The target was the CpXC domain-containing protein.

Target sequence: MNTDSTSLHRSFTALRRRAQRPAQPVERCEMCSAVLASAHQHLLEPQSRRLVCSCDACSMLFPNQPNLKYRRIPRDARYLADFRLTDAQWDELSIPIDVAFLFFSSPENRVVALYPSPAGPTESLLDLAAWEQIVAANRPLQTMEPDVEALLVNRLASPTSETPAEFAYYLAPIDKCFHLVGLIRSHWSGMSGGPAVWTELQAFFVELKKKARCW

Starting binder sequence: MSERERFIILFIHIINILEQYRRSRSRYDRRNDRIYPRGGGGIDEEEQEINVLEFMLRLFRRFLRRLRR

Computed backbone of the complex, before any changes:
């Protein structure tokens, strides 16, 4: 019998690393109490826009229908490579910073525009006629699922970059959009946002684009 | 767009930011805190106030840039 001392060493090393990690709250499925990984599924409660932590099994029980208390949030974003939006069209939306997400709210029966701020997700005014012209020019927006998907607009330029801004647009799961809000709320500093928030935003959008399906 | 209309839009955004700030201090609005990235939990109240004020100043500077022709 081969007693593998390398295997025992790996086991002790793994146990020591777990013991040395900072304690973190154990996240549990709000439906069945199963322990969740740090990256897990969410359901949406559309009336309140509350995100509900869910295991994969429980999330599969909730069809994505507008009248249900909980809606399943899709896993994948879609990168809109051919999205058409001019500077003038963006300005007409009157959104006060260059990142926002727009979605149809079924409880409110209207399109909502939110932008991230240090105060959290903040509602913007939205010119409906300007929005409808953008939708007419961009067919993928006609497939946006209510409540659980949003047009995520990234027109940000880094304050330290000498490279011209490259704008990007996604149909993104709504929980990714709220994650973006959390990044800004947690890292914003000073009048320019500071270097920490820009590092986190860059990493967020790099990862989002890497995992998104191209449309 | 007129300068009056641009000022009204700025004022509405300032009101909306202040209303969201007021809501963010309530236990009800903290429901989505668990999906925010890790960093030792939330930001303290004094730091958030400063960050909100600085963000509003950024919006004011954007407004001033738009007044230039």
């Amino acid at each position: 019998m081969n007693t593998d001392s390398t295997s025992l060493h790996r086991s002790f090393t793994a146990l020591r690393r777990r013991a040395q990690r900072p304690a973190q709250p154990v996240e549990r499925c709000e439906m069945c109490s199963a322990v969740l990984a740090s990256a897990h599924q969410h359901l949406l409660e559309p009336q309140s826009r509350r995100l509900v932590c869910s295991c994969d099994a429980c999330s599969m029980l909730f069809p994505n229908q507008p009248n249900l208390k909980y809606r399943r949030i899709p896993r994948d974003a879609r990168y809109l490579a051919d999205f058409r939006l001019t500077d003038a069209q963006w300005d007409e939306l009157s959104i006060p910073i260059d990142v926002a997400f727009l979605f149809f709210s079924s409880p409110e029966n209207r399109v909502v525009a939110l932008y991230p701020s240090p105060a959290g997700p903040t509602e913007s005014l939205l010119d409906l006629a300007a929005w409808e012209q953008i939708v007419a020019a961009n067919r993928p927006l006609q497939t946006m699922e209510p409540d659980v998907e949003a047009l995520l607009v990234n027109r940000l330029a880094s304050p330290t970059s000498e490279t011209p801004a490259e704008f990007a647009y996604y149909l993104a799961p709504i929980d990714k959009c709220f994650h973006l809000v959390g990044l800004i709320r947690s890292h914003w500093s000073g009048m320019s946002g500071g270097p920490a928030v820009w590092t986190e935003l860059q990493a967020f959008f790099v990862e989002l684009k890497k995992k998104a399906r191209c449309w | 767009m007129s300068e009056r209309e641009r000022f009204i839009i700025l004022f509405i955004h300032i009101i909306n930011i202040l209303e969201q700030y007021r809501r963010s201090r309530s236990r009800y609005d903290r429901r989505n805190d668990r999906i925010y990235p890790r960093g030792g939990g939330g930001i303290d109240e004094e730091e958030q106030e400063i960050n909100v004020l600085e963000f509003m100043l950024r919006l004011f500077r954007r407004f001033l840039r738009r007044l230039r022709r």

All structures and binding effects described here were computed, not measured.

The first design was Tyr21Val + Val52Asp. The binder's Tyr21 had only grazed target Ala119, while Val52 rested against target Pro118 and Ala119. The variant was predicted to bind far more weakly than the starting binder, and no reliable complex emerged. A carboxylate on that nonpolar patch was the likelier culprit, since it would shed water without gaining a partner.

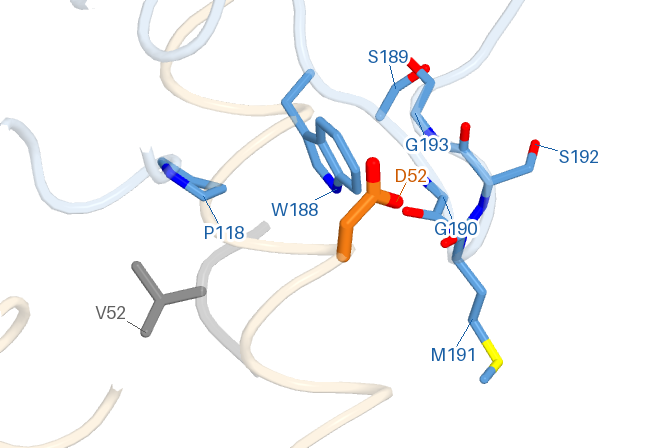
Val52Asp overlaid on the earlier pose near target Pro118 and Trp188, with the old side chain gray, the new one orange and target residues blue. Here and below, any dashes link polar atoms that lie close in one sampled model; the discussion ignores those that don't recur across predictions.

Asn32Asp + Phe55Ala changed an asparagine that hydrogen-bonded to the target backbone at Arg49 and Leu51, and a ring nestled among target Ile97, Tyr115, Ser117, Pro118 and Trp188. In the models, this form gripped the target far less tightly and had no dependable pose. Either replacement could have been responsible: aspartate lacks asparagine's hydrogen-bond donor, and alanine would leave the ring's pocket mostly empty.

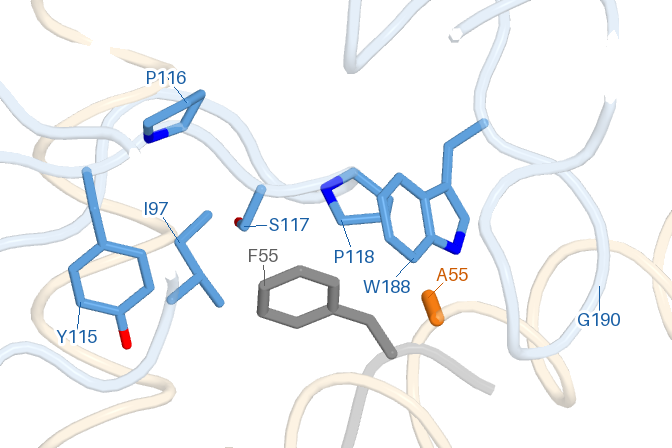
Phe55Ala overlaid on the earlier pose, with target Ile97, Tyr115, Pro118 and Trp188.

Arg58Tyr replaced an arginine that lay against target Trp188 and hydrogen-bonded to the backbone of Met191. Predicted recognition of the target was greatly improved, and this design became the template, the base for further replacements. The tyrosine touched target Trp188, Ser192 and Trp198, while the binder's Arg61 picked up hydrogen bonds to Met191 and Ser192. An aromatic ring probably suited these tryptophans better than a flexible, charged chain.

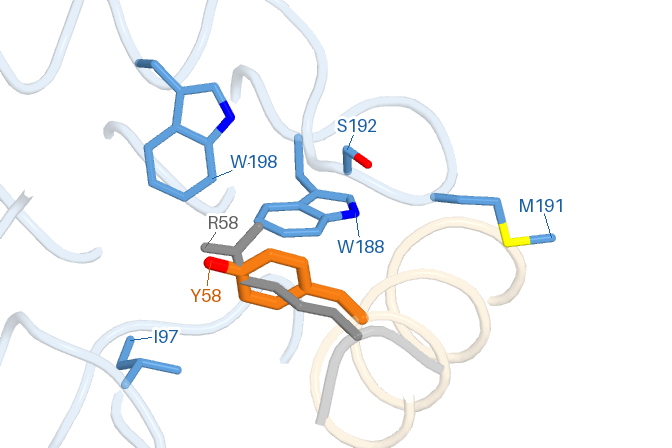
Arg58Tyr with target Trp188, Met191, Ser192 and Trp198.

Val52Arg + Phe55Ile + Leu59Tyr altered one face of the binder's third helix, where Val52 met target Pro118 and Ala119, Phe55 filled its pocket, and Leu59 touched target Pro96. Our calculations indicated that the combination strongly disfavored complex formation, leaving no credible binding mode. The new charge, the missing ring and the added bulk could each have spoiled a close hydrophobic fit.

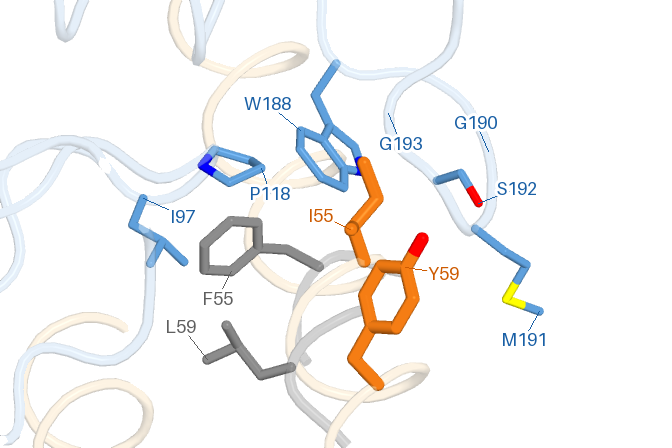
Phe55Ile and Leu59Tyr overlaid on the earlier pose, with target Ile97, Pro118 and Trp188.

In Asn51Gly + Val52Glu + Arg61Trp, the original Asn51 had contacted target Pro118 and hydrogen-bonded to the Trp188 backbone. Val52 had sat beside Pro118, and Arg61 had bonded to target Met191 and Ser192. With these replacements in place, predicted binding fell sharply, and the binder could not be placed reliably. Glycine may have loosened the helix, and position 52 again carried a charge, though neither effect was isolated.

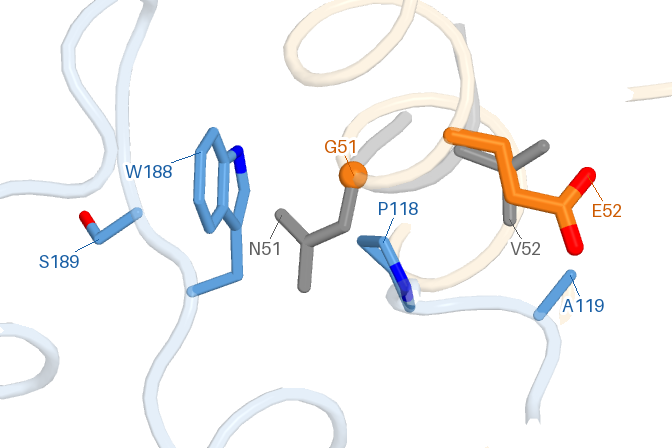
Asn51Gly and Val52Glu with target Pro118, Ala119 and Trp188.

Ser24Asn + Pro37Val involved residues that only brushed target Ala119 and Ser186, respectively. The variant was expected to bind more weakly than the template. Asn24 gained a hydrogen bond to the Ala119 backbone, and Val37 settled against target Gly182 and Ser186. However, the binder's Gln20 lost its own bond to Ala119, and Ile9 and His13 left target Leu125, so a shift of the first helix may have outweighed the gains.

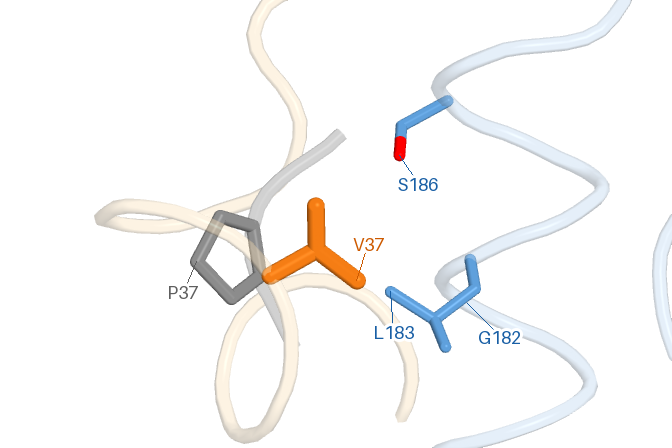
Pro37Val with target Gly182, Leu183 and Ser186.

Gln20Ala trimmed a side chain that ran along the target from Ala119 to Thr122 and hydrogen-bonded to the Ala119 backbone. This form was computed to grip about as tightly as the template, which stayed unchanged. Alanine touched only Thr122, suggesting that the glutamine's other contacts added little, perhaps because water competes well for such polar groups.

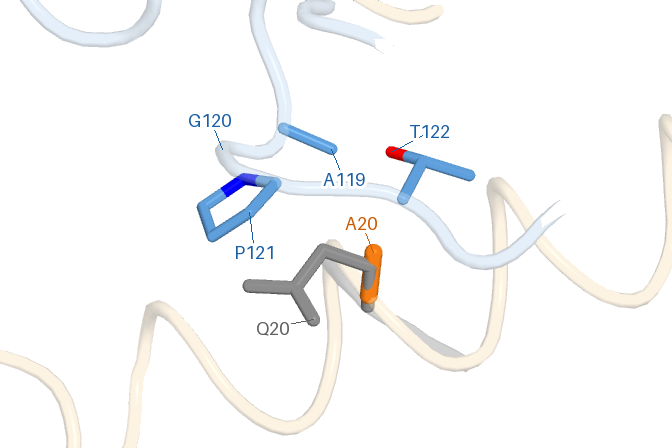
Gln20Ala with target Ala119, Gly120, Pro121 and Thr122.

Ile14Phe + Tyr36Phe paired a residue lacking steady target contact with a tyrosine lying against target Leu51, Asp175, Phe178 and His179. Modelled recognition was better than in the template, and both replacements were carried forward. Phe14 stayed clear of the target, while Phe36 met Phe178, His179 and Gly182. Dropping the hydroxyl may have made the ring easier to bury, although Phe14 could have helped indirectly.

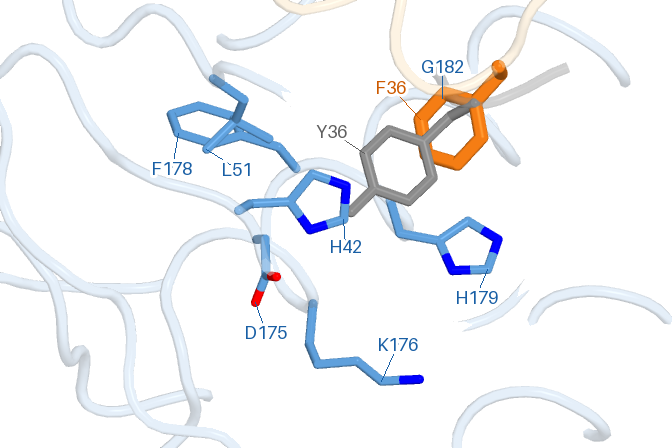
Tyr36Phe with target Leu51, Phe178, His179 and Gly182.

Asn16Glu + Leu57Tyr + Arg61Gln changed an asparagine bonded to the backbone of target Glu123, a leucine against target Met191, and the arginine bonded to Met191 and Ser192. The calculations rated the set roughly neutral toward complex formation, and it was not kept. Tyr57 still touched Met191, but Glu16 only skimmed the target and Gln61 had no lasting contact. The lost hydrogen bonds seemed dispensable, unless the tyrosine compensated for them.

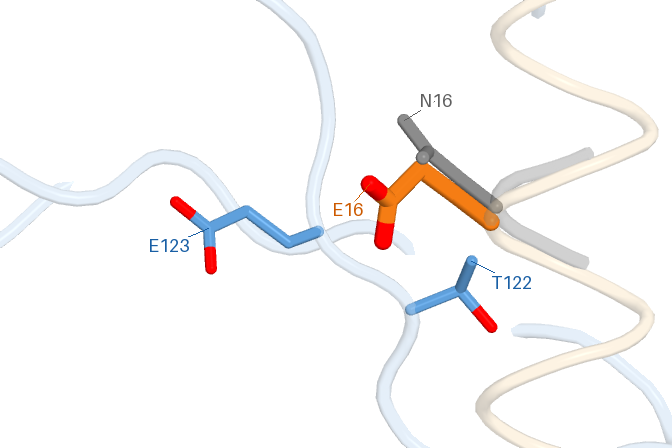
Asn16Glu with target Thr122 and Glu123.

Asp33Val + Glu54Asp replaced acids that formed salt bridges with target Arg185 and Arg10, respectively; Glu54 also bonded to the Gly190 backbone. Predicted binding stayed about level, and the template was retained. Both bridges and the hydrogen bond disappeared, though Asp54 still lay against target Gly190 and Met191. Those charge pairs were probably worth little, as is common on protein surfaces.

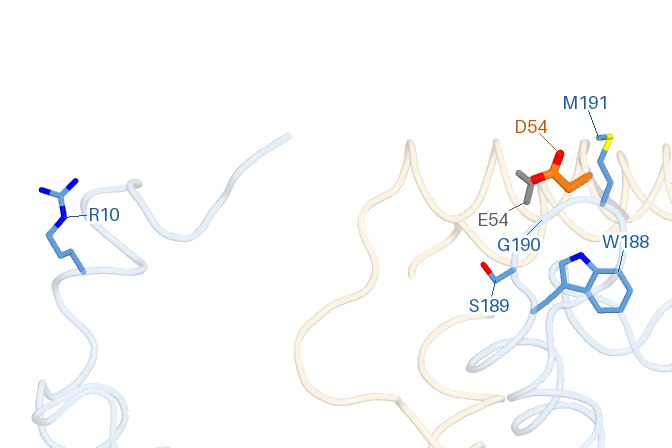
Glu54Asp with target Arg10, Gly190 and Met191.

In Met1Phe + Leu59Phe + Arg66Lys, the old methionine had grazed target Ser94, the leucine had covered Pro96 and Ile97, and the arginine had paired with Asp98. Much weaker binding than the template's was predicted. Phe1 remained marginal, Phe59 added a contact with target Tyr115, and Lys66 formed no salt bridge. The binder's Tyr58 also lost touch with target Ser192, so the larger ring may have crowded this region, though the lost bridge could also have mattered.

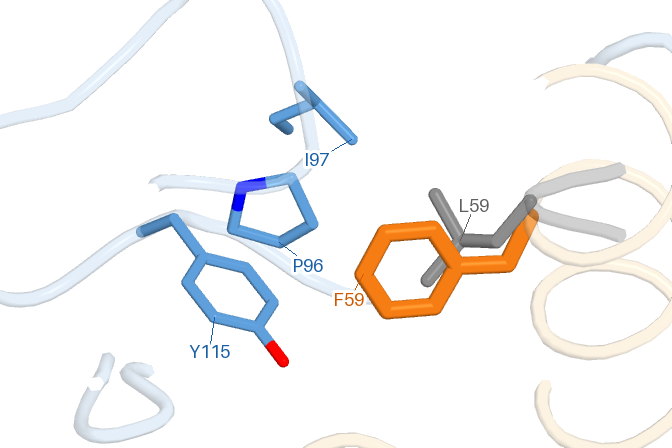
Leu59Phe with target Pro96, Ile97 and Tyr115.

Arg30Tyr + Glu54Gln + Leu59Lys changed a binder arginine with no steady partner, the glutamate near target Arg10 and Gly190, and the leucine on target Pro96 and Ile97. The modelled grip was far looser, with no trustworthy pose. Because Glu54 had already given up its salt bridge at little apparent cost, lysine's charge on the hydrophobic patch was the leading suspect.

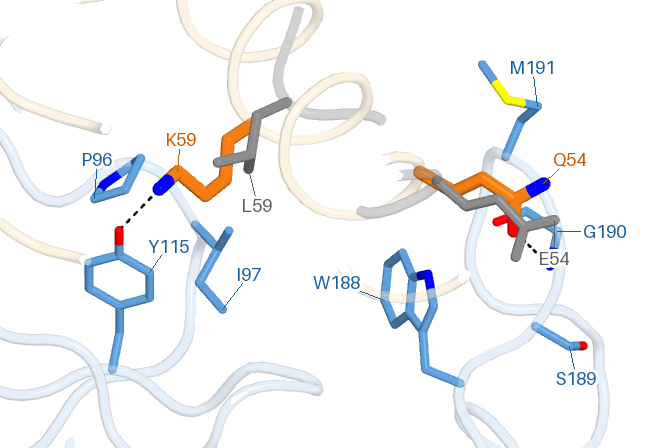
Glu54Gln and Leu59Lys with target Pro96, Ile97, Gly190 and Met191.

Gln20Tyr + Arg38Trp put aromatic rings in place of the glutamine beside target Ala119 to Thr122 and a loop arginine without persistent contact. Recognition was predicted to be far poorer than in the template. Tyr20 covered Ala119 through Pro121, and Trp38 reached target Gly182 and Ser186, while the binder's Ile9 left target Leu125. The contacts did not clearly explain so large a drop.

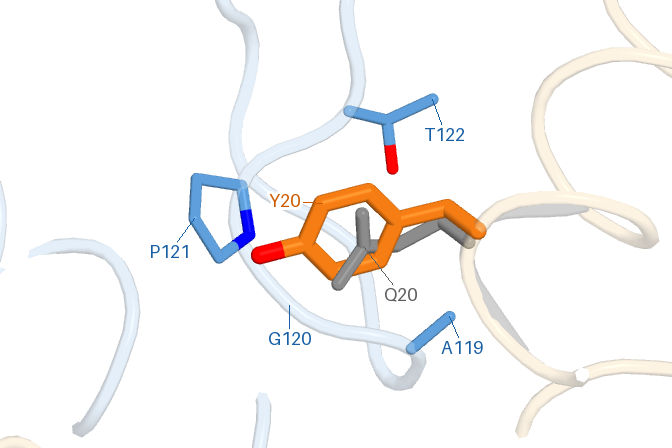
Gln20Tyr with target Ala119, Gly120, Pro121 and Thr122.

Tyr28Glu + Arg30Thr + Pro37Val replaced binder residues that had no steady hold on the target. Our calculations indicated that the set favored complex formation, and it became the template. Glu28 formed a salt bridge with target Arg50, Thr30 leaned on target Arg185, and Val37 met Gly182 and Ser186. The binder's Arg31 also paired with target Glu30. Less positive charge near the target's arginines plausibly helped, but no replacement could be credited alone, and Pro37Val had earlier appeared in a design that fared worse.

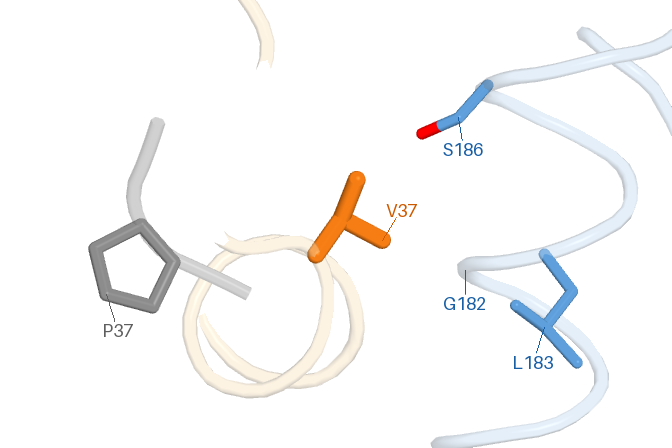
Pro37Val with target Gly182, Leu183 and Ser186, the old binder overlaid on the new pose.

Gln20Glu + Leu59Phe revisited the glutamine along target Ala119 to Thr122 and the leucine on target Pro96 and Ile97. With both in place, computed binding fell. Glu20 lacked the backbone hydrogen bond, and Phe59 moved off Pro96 toward target Asp98, Leu156 and Trp188, while the binder's Ile9 and His13 lost target Leu125. Since alanine at position 20 had managed without that bond, the new charge or the bulkier ring seemed the likelier cause.

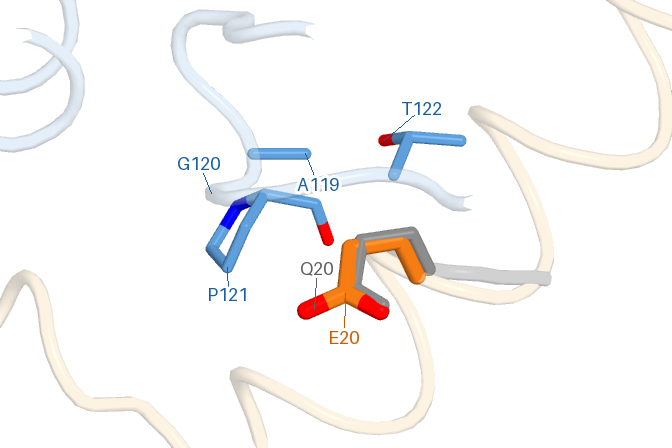
Gln20Glu with target Ala119, Gly120, Pro121 and Thr122.

The best design overall combined Ile14Phe + Tyr28Glu + Arg30Thr + Tyr36Phe + Pro37Val + Arg58Tyr. It was predicted to bind far better than the starting binder, with a confidently modelled interface.

Final binder sequence: MSERERFIILFIHFINILEQYRRSRSREDTRNDRIFVRGGGGIDEEEQEINVLEFMLYLFRRFLRRLRR

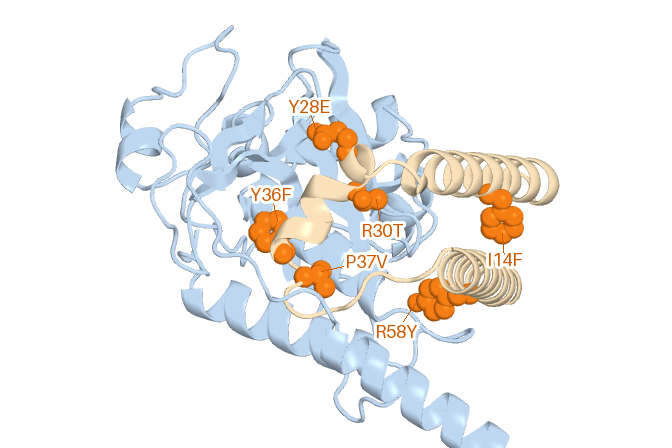
The final complex, with the target pale blue, the binder pale orange and side chains that differ from the start as orange spheres.

The predictions favored a hydrophobic face on the binder's third helix: valine at 52 against target Pro118 and Ala119, phenylalanine at 55 among Ile97, Tyr115 and Trp188, tyrosine at 58 beside Trp188, and leucine at 59 on Pro96 and Ile97. Only the tyrosine's benefit was shown by a single replacement. Elsewhere, the favored designs placed binder Phe36 against target Phe178 and His179, kept Asn32 bonded to the target backbone, and set acidic Glu28 and neutral Thr30 by target Arg50 and Arg185.

Polar contacts from binder positions 16, 20, 33, 54 and 61 appeared more negotiable. The predictions argued against charge at 52 or 59, a smaller side chain at 55, a ring at 59, and changes that pulled binder Ile9 off target Leu125, although each warning came from designs with several replacements.